Reading the interface between a nanobody and an HPr family protein

The surface this nanobody covers has two parts: a helical patch rich in aliphatic side chains, and neighbouring strands that offer backbone hydrogen-bonding groups and acidic residues. It belongs to a PTS HPr component family protein from Bacillota, of which the sequence here may be a single domain.

Target sequence: MKTQIKLQDIDGAKEFVRAAVKCDFDIDVYYNRIALDAKSVLGILSLDPRHPITVDFDGENAGLNEVLEKYAI

Starting nanobody: EVQLVESGGGLVQPGGSLRLSCAASGRPLSLYLNAWYRQAPGKGRELVAGISRYGLIYYADSVKGRFTISRDNAKNTLYLQMNSLRPEDTAVYYCAAISLVGGPTRGNRARLTHYWGQGTLVTVSS

This is the structural model for those sequences.
């Protein structure tokens, strides 16, 4: 699954990482041709939160889906 | 190559305050994610607070509301104001400058590369 989101601020970033950590599958984040681990809080904080990211994963988690819908663009 | 030197550690009573400084040279701190880590005796190094190149600030839950990270780009110095100190805050505190390194694929994800200072000891005891 691939979806595009914008985290907006530190609260969005923290909410996203907390949801990602609870998943038992890997989650990739793509940002300006850079691939990152969605579960790395410092990795996600290194990004410009106003810039869209692409979230890519194979799996299903209700908590993650809620966050993705909340920040979907 | 960025070089980091911490200072300001010492012995302080519970409830007291300290201000740690991290003087950077060689490269501007503004090129990096900047962070404070700490390492208590017998434990691993843990992230305490971070400030991104974009001004986003992160605190570990254990220090939120008590510690304040800040950066003075003109002095090329990172600070950690520590208030309401507890015995559990006793640790060697490390300054870090952090960059992303690596490629744009799942098999070659970007990695965090840390440049560390040598640490400053904070002891919180009666």
């Amino acid at each position: 699954m691939k979806t595009q989101i914008k985290l907006q601020d530190i609260d969005g970033a923290k909410e996203f990482v907390r949801a990602a950590v609870k998943c038992d599958f890997d989650i990739d984040v793509y940002y300006n041709r850079i691939a990152l681990d969605a579960k790395s809080v410092l990795g996600i904080l290194s990004l410009d939160p106003r810039h869209p990211i692409t979230v890519d994963f194979d799996g299903e988690n209700a908590g993650l889906n809620e966050v993705l819908e909340k920040y979907a663009i | 190559e960025v070089q980091l030197v911490e200072s300001g550690g010492g012995l302080v009573q519970p409830g007291g305050s300290l201000r740690l400084s991290c003087a950077a040279s060689g490269r501007p701190l503004s090129l990096y994610l900047n962070a404070w880590y700490r390492q208590a005796p017998g434990k691993g190094r843990e992230l305490v607070a971070g400030i991104s190149r974009y001004g986003l600030i992160y605190y570990a839950d254990s220090v939120k509301g008590r510690f304040t990270i800040s950066r003075d780009n003109a002095k090329n110095t990172l600070y950690l104001q520590m208030n309401s100190l507890r015995p559990e805050d006793t640790a060697v505190y490390y300054c870090a400058a952090i960059s992303l390194v690596g490629g744009p694929t799942r098999g070659n994800r970007a990695r965090l590369t840390h440049y560390w200072g040598q640490g400053t000891l904070v002891t919180v005891s009666s």

Every structure and every effect on binding described here is computed, with none measured. Residues are numbered sequentially along each chain, without an antibody numbering scheme. Each variant is made from the best design so far, called the parent.

1. We begin in the binder's CDR3, where neither S99 nor H114 keeps a steady contact with the target. Which direction does binding move with S99E/H114Y? Result: Nowhere; predicted binding stays flat, and the parent is kept. E99 finds no regular partner, and Y114 only grazes target L42. Elsewhere, binder Y37 settles against target L42 while binder L100 leaves target L36, so small gains and losses may cancel.

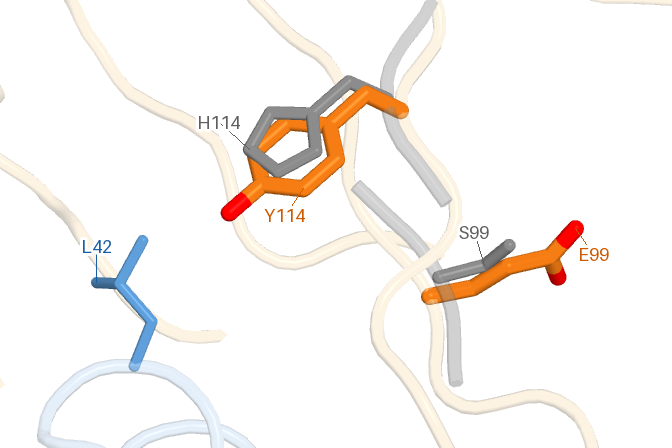
S99E/H114Y is shown with target L42, with old side chains in gray, new ones in orange and the target in blue. The close-ups each come from a single predicted structure, whose polar contacts are dashed; a bond that most other predictions lack is treated as absent in the text.

2. The binder's framework residue Y58 rests on target V41 and L45, while T105 in CDR3 brushes target A35. Is Y58N/T105H likely to be harmful to binding? Result: No, it is predicted to be neutral, and the parent stays. N58 keeps target L45 but loses V41, and H105 makes no lasting contact. The aromatic ring at position 58 may be dispensable, although one mutation could be masking the other.

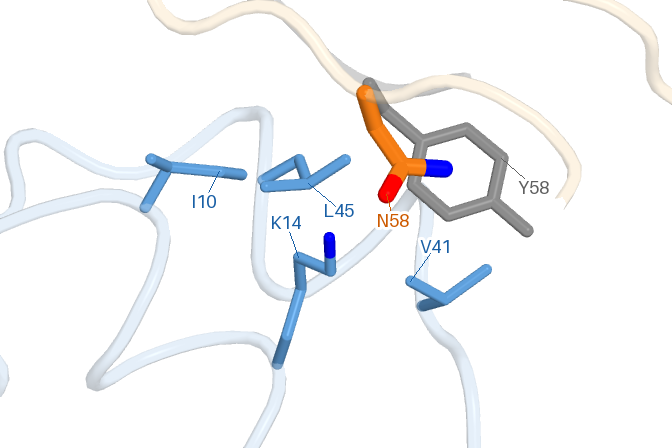
Y58N is shown with target I10, K14, V41 and L45.

3. Next door in CDR2, binder I57 makes only glancing contact with target I10. Is I57M favourable or unfavourable for binding? Result: Neither; it looks neutral in the prediction and is not carried forward. Methionine skims target I10 just as isoleucine does. Exchanging one hydrophobic side chain for another probably matters little when so little of either meets the target.

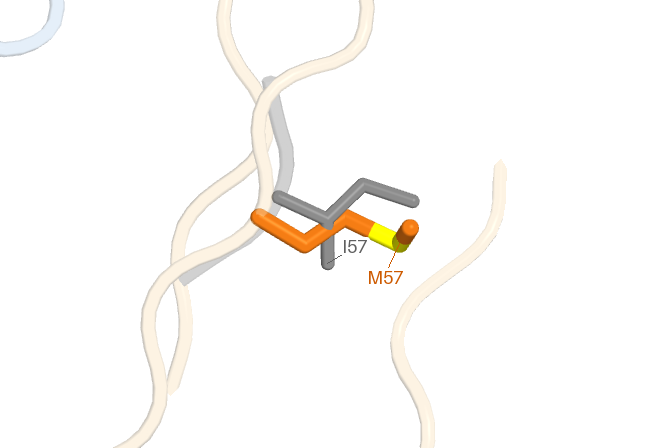
I57M is shown with no target residue near enough to be drawn.

4. P104, in the binder's CDR3, lies lightly against target Y30, R33, I34 and A35. Is this binder improved by P104Q? Result: It appears so; predicted binding improves, and this variant becomes the parent. Q104 retains only faint contact with target R33 and I34, so the contacts do not explain the gain. Proline restricts the backbone, and replacing it may let the loop sit more comfortably beside the target strand.

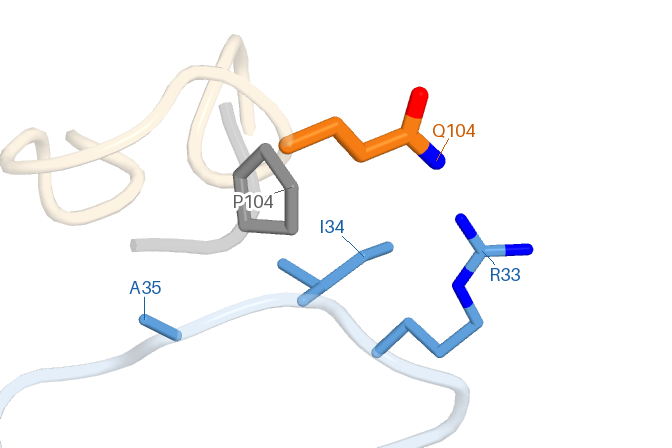
P104Q is shown with target R33, I34 and A35.

5. Further along CDR3, the backbone of binder A110 forms a hydrogen bond with the backbone of target A35. Which direction does binding move with A110G? Result: Downward, by prediction, so alanine stays. The hydrogen bond survives, and contacts even appear: binder L100 with target I34, binder Q104 with target R33, and a salt bridge from binder R106 to target D56. These do not account for a loss. Perhaps glycine's flexibility makes the loop costlier to hold in its bound shape.

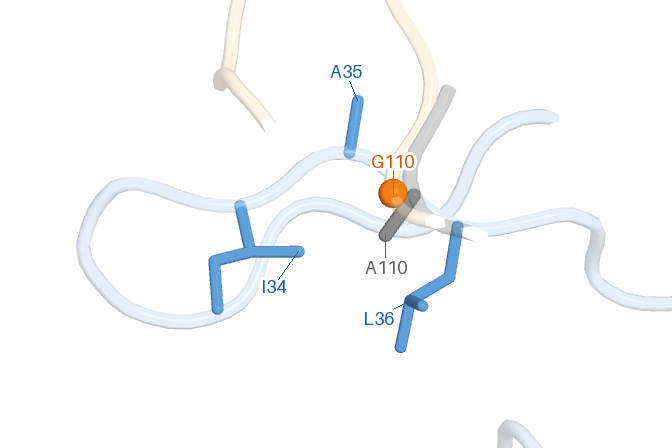
A110G is shown with target I34, A35 and L36.

6. Binder L33 in CDR1 sits against target L42, L45 and S46, and L100 in CDR3 leans on target L36. Is L33I/L100H likely to be harmful to binding? Result: Yes, it is expected to be harmful, and the parent stands. I33 keeps target L42 and S46 but misses L45, while H100 merely brushes S46. Binder I98 picks up target L42, but binder R109 loses L36. Poorer hydrophobic packing is a plausible cause, with neither mutation singled out.

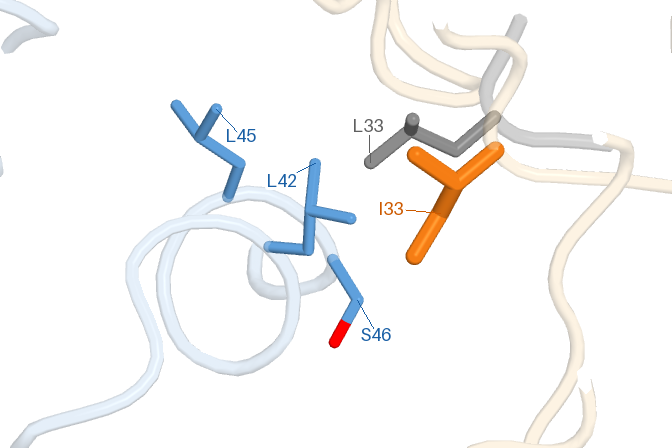
L33I is shown with target L42, L45 and S46.

7. In the parent, binder L33 covers target L42, L45 and S46, and binder Y58 covers target K14, V41 and L45. Is L33V/Y58Q favourable or unfavourable for binding? Result: Strongly unfavourable in the prediction, and the pair is dropped. The binder cannot be placed reliably on the target, so there are no new contacts to read. Shortening one side chain while making another more polar may take too much from the same hydrophobic patch.

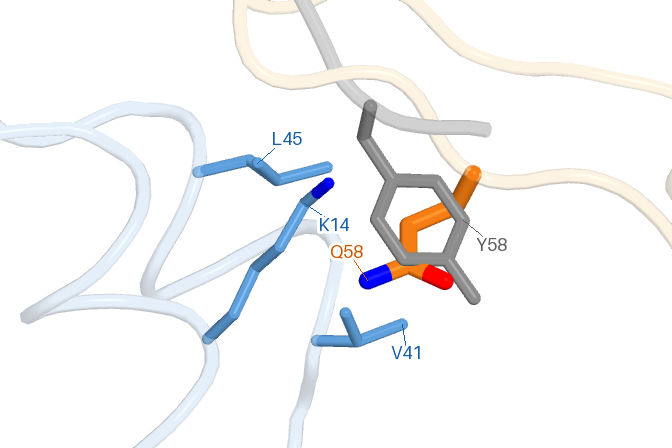
Y58Q is shown with target K14, V41 and L45.

8. Now take binder Y58 by itself, lying across target K14, V41 and L45. Is this binder improved by Y58L? Result: It appears so; computed binding is better, and the new parent carries Y58L with P104Q. Leucine reaches the same target residues, although binder L100 slips off target L36. A compact, wholly nonpolar side chain may fit these aliphatic surfaces better than tyrosine, while supplying hydrophobic contact that an amide supplies poorly.

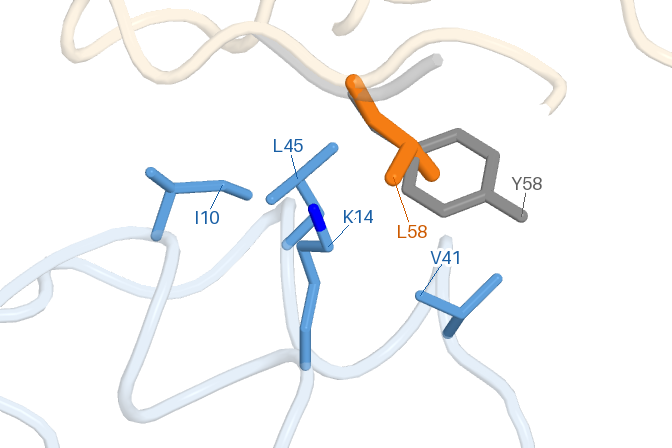
Y58L is shown with target I10, K14, V41 and L45.

9. The target neighbours of binder L33 are mixed: L42 and L45 are hydrophobic, and S46 is polar. Which direction does binding move with L33N? Result: Sharply downward, as modelled, so leucine remains. N33 sits against target S46 and forms a hydrogen bond to it, but gives up both leucines. Binder L56 also loses target D9, while binder L100 regains L36. The hydrogen bond apparently cannot repay the lost hydrophobic packing, perhaps because both partners could already bond to water.

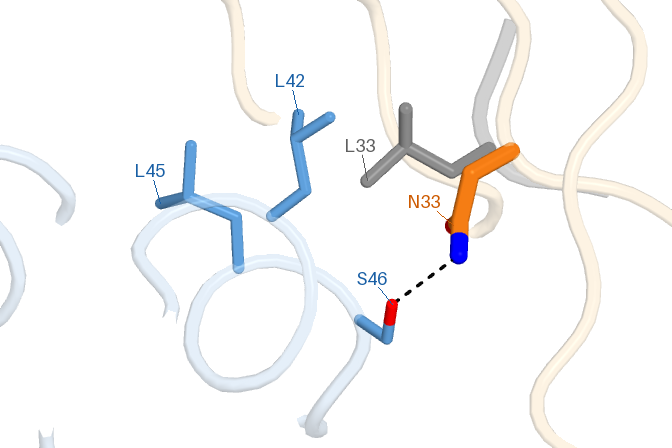
L33N is shown with target L42, L45 and S46.

10. Back in CDR3, binder H114 still has no steady partner on the target. Is H114Y, this time alone, likely to be harmful to binding? Result: No, the prediction is neutral, and the parent is unchanged. Tyrosine again just reaches target L42. Such a light touch probably buries too little surface to matter.

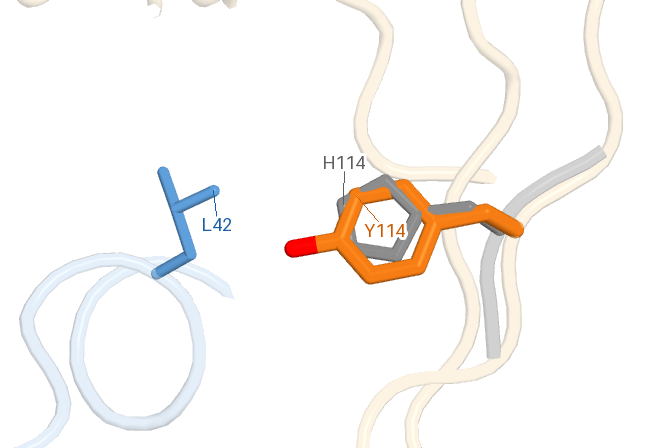
H114Y is shown with target L42.

11. Binder Y54 in CDR2 lies on the target loop at L47, D48 and P49. Binder R109 in CDR3 forms salt bridges with target D28 and D37, bonds to the backbone of I27, and rests against L36 and D37. Is Y54Q/R109I favourable or unfavourable for binding? Result: Very unfavourable, by prediction, and the parent is kept. Q54 only skims target L45, L47 and D48. I109 contacts target A35, L36 and D37 without any of arginine's polar bonds, and binder L56 loses target D9 and L45. Losing the ring, the charge or both could be responsible.

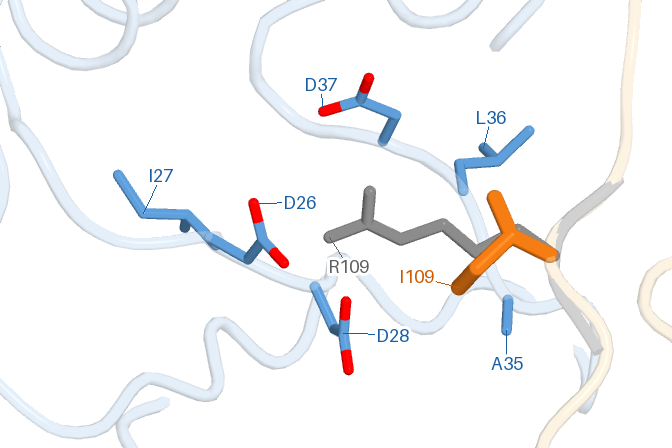
R109I is shown with target D26, I27, D28, A35, L36 and D37.

12. S52, a small residue in the binder's CDR2, is tucked against target L45. Is this binder improved by S52G? Result: It appears not; predicted binding worsens greatly, and serine stays. Glycine hardly reaches target L45. Binder L33 and L100 both lose target S46, and binder Y54 loses P49, although binder L100 gains L36 and R109 gains D26. Such scattered changes suggest that serine helps position the surrounding loops as well as filling space.

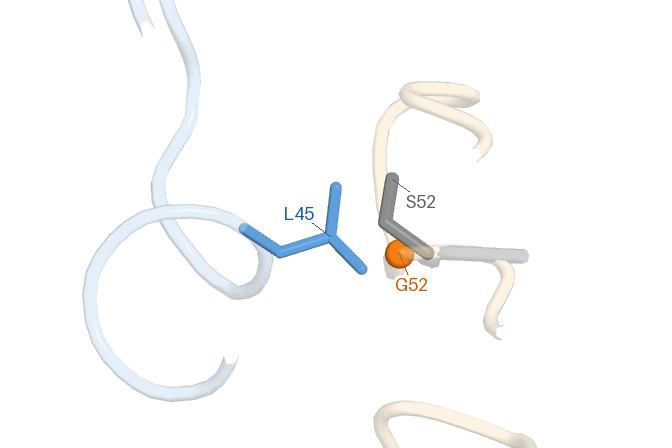
S52G is shown with target L45.

13. Binder Q104 touches target R33 and I34 only lightly, and the parent has acquired Y58L since this position was last examined. Which direction does binding move with the reversion Q104P? Result: Downward in the prediction, so glutamine is retained. Proline again brushes target Y30, R33, I34 and A35. Binder L100 regains target L36, and binder R106 meets target D28 with a salt bridge. The added contacts do not explain the decline, but the outcome agrees with variant 4 and may again reflect backbone restriction.

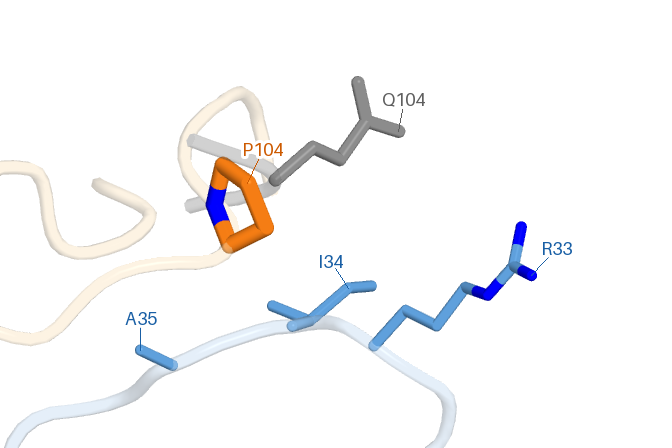
Q104P is shown with target R33, I34 and A35.

14. Two leucines of the binder's CDR3 face the helical patch, L100 on target S46 and L112 on target L42. Is L100I/L112Y likely to be harmful to binding? Result: Yes, it is predicted to be very harmful, and both leucines stay. I100 only grazes target I34 and S46, while Y112 keeps L42 and bonds to the backbone of G43. Binder R106 gains polar bonds to target Y30 and D56, but binder L33, L56 and R109 lose target S46, D9 and L36, respectively. The bulkier ring or the altered branching may disturb the surrounding fit.

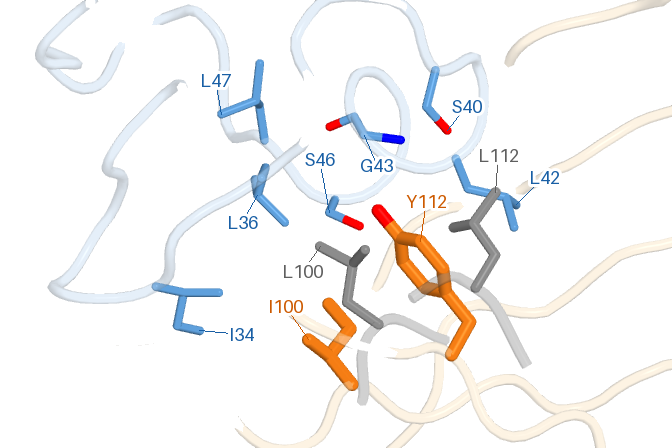
L100I/L112Y is shown with target I34, L36, S40, L42, G43, S46 and L47.

15. We return to binder L33, which spans target L42, L45 and S46. Is L33V on its own favourable or unfavourable for binding? Result: Unfavourable, as computed, and the parent holds. V33 keeps target L45 and S46 but loses L42, while binder L56 and L58 lose target D9 and K14, respectively. Of the side chains tried here, only leucine is seen to reach both target leucines, which likely explains the preference.

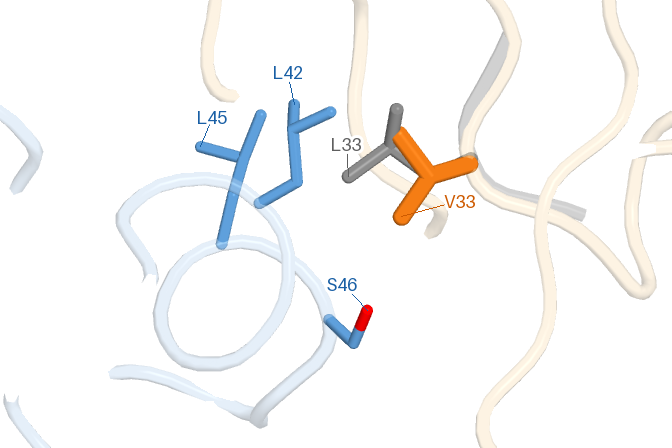
L33V is shown with target L42, L45 and S46.

16. Binder L56 in CDR2 nestles among target D9, I10, L45 and P49, whereas S99 in CDR3 has no regular contact. Is this binder improved by L56M/S99E? Result: It appears so; predicted binding improves, and both mutations are kept. M56 meets the same target residues, E99 has no steady partner, and binder L33 loses target S46, so the contacts offer no clear reason. Flexible methionine may fit more closely, or glutamate may influence CDR3 indirectly, but neither mutation is tested alone.

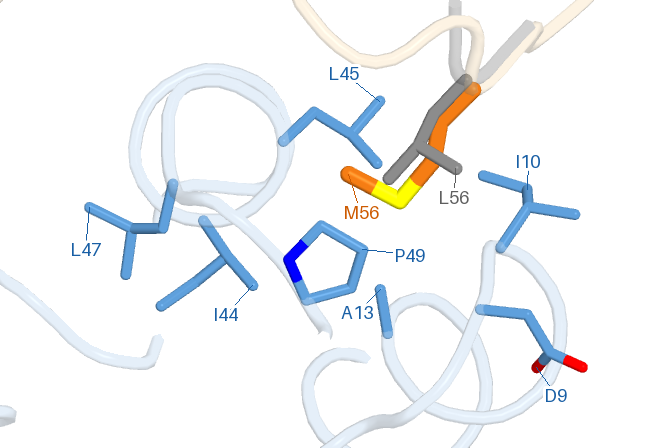
L56M is shown with target D9, I10, A13, I44, L45, L47 and P49.

This last variant is the best design overall. It differs from the start by L56M/Y58L/S99E/P104Q and is predicted to bind far better, with a confidently modelled interface.

Final nanobody: EVQLVESGGGLVQPGGSLRLSCAASGRPLSLYLNAWYRQAPGKGRELVAGISRYGMILYADSVKGRFTISRDNAKNTLYLQMNSLRPEDTAVYYCAAIELVGGQTRGNRARLTHYWGQGTLVTVSS

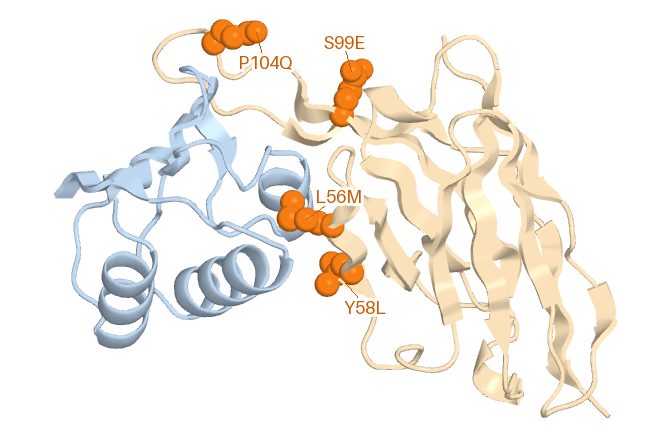
The final complex shows the target in pale blue and the binder in pale orange, with the side chains of L56M/Y58L/S99E/P104Q as orange spheres.

What, then, does this target want? Over target I10, V41, L42 and L45, the predictions favour well-fitted nonpolar side chains, supplied by binder L33, L47, M56, L58 and L112. Beside them, they favour keeping the small binder S52 against target L45, and the best design retains the aromatic Y54 on the adjoining target loop.

Along the strands, the favoured design sets the positive charge of binder R109 against target D28 and D37, and pairs the backbones of binder G103 and A110 with target A35. Glutamine is preferred to proline at binder position 104.

The predictions discourage glycine at binder positions 52 and 110, a shorter or polar residue at 33, and the paired replacement of Y54 and R109 or of L100 and L112. Above all, they favour preserving the hydrophobic fit over adding a hydrogen bond at its expense.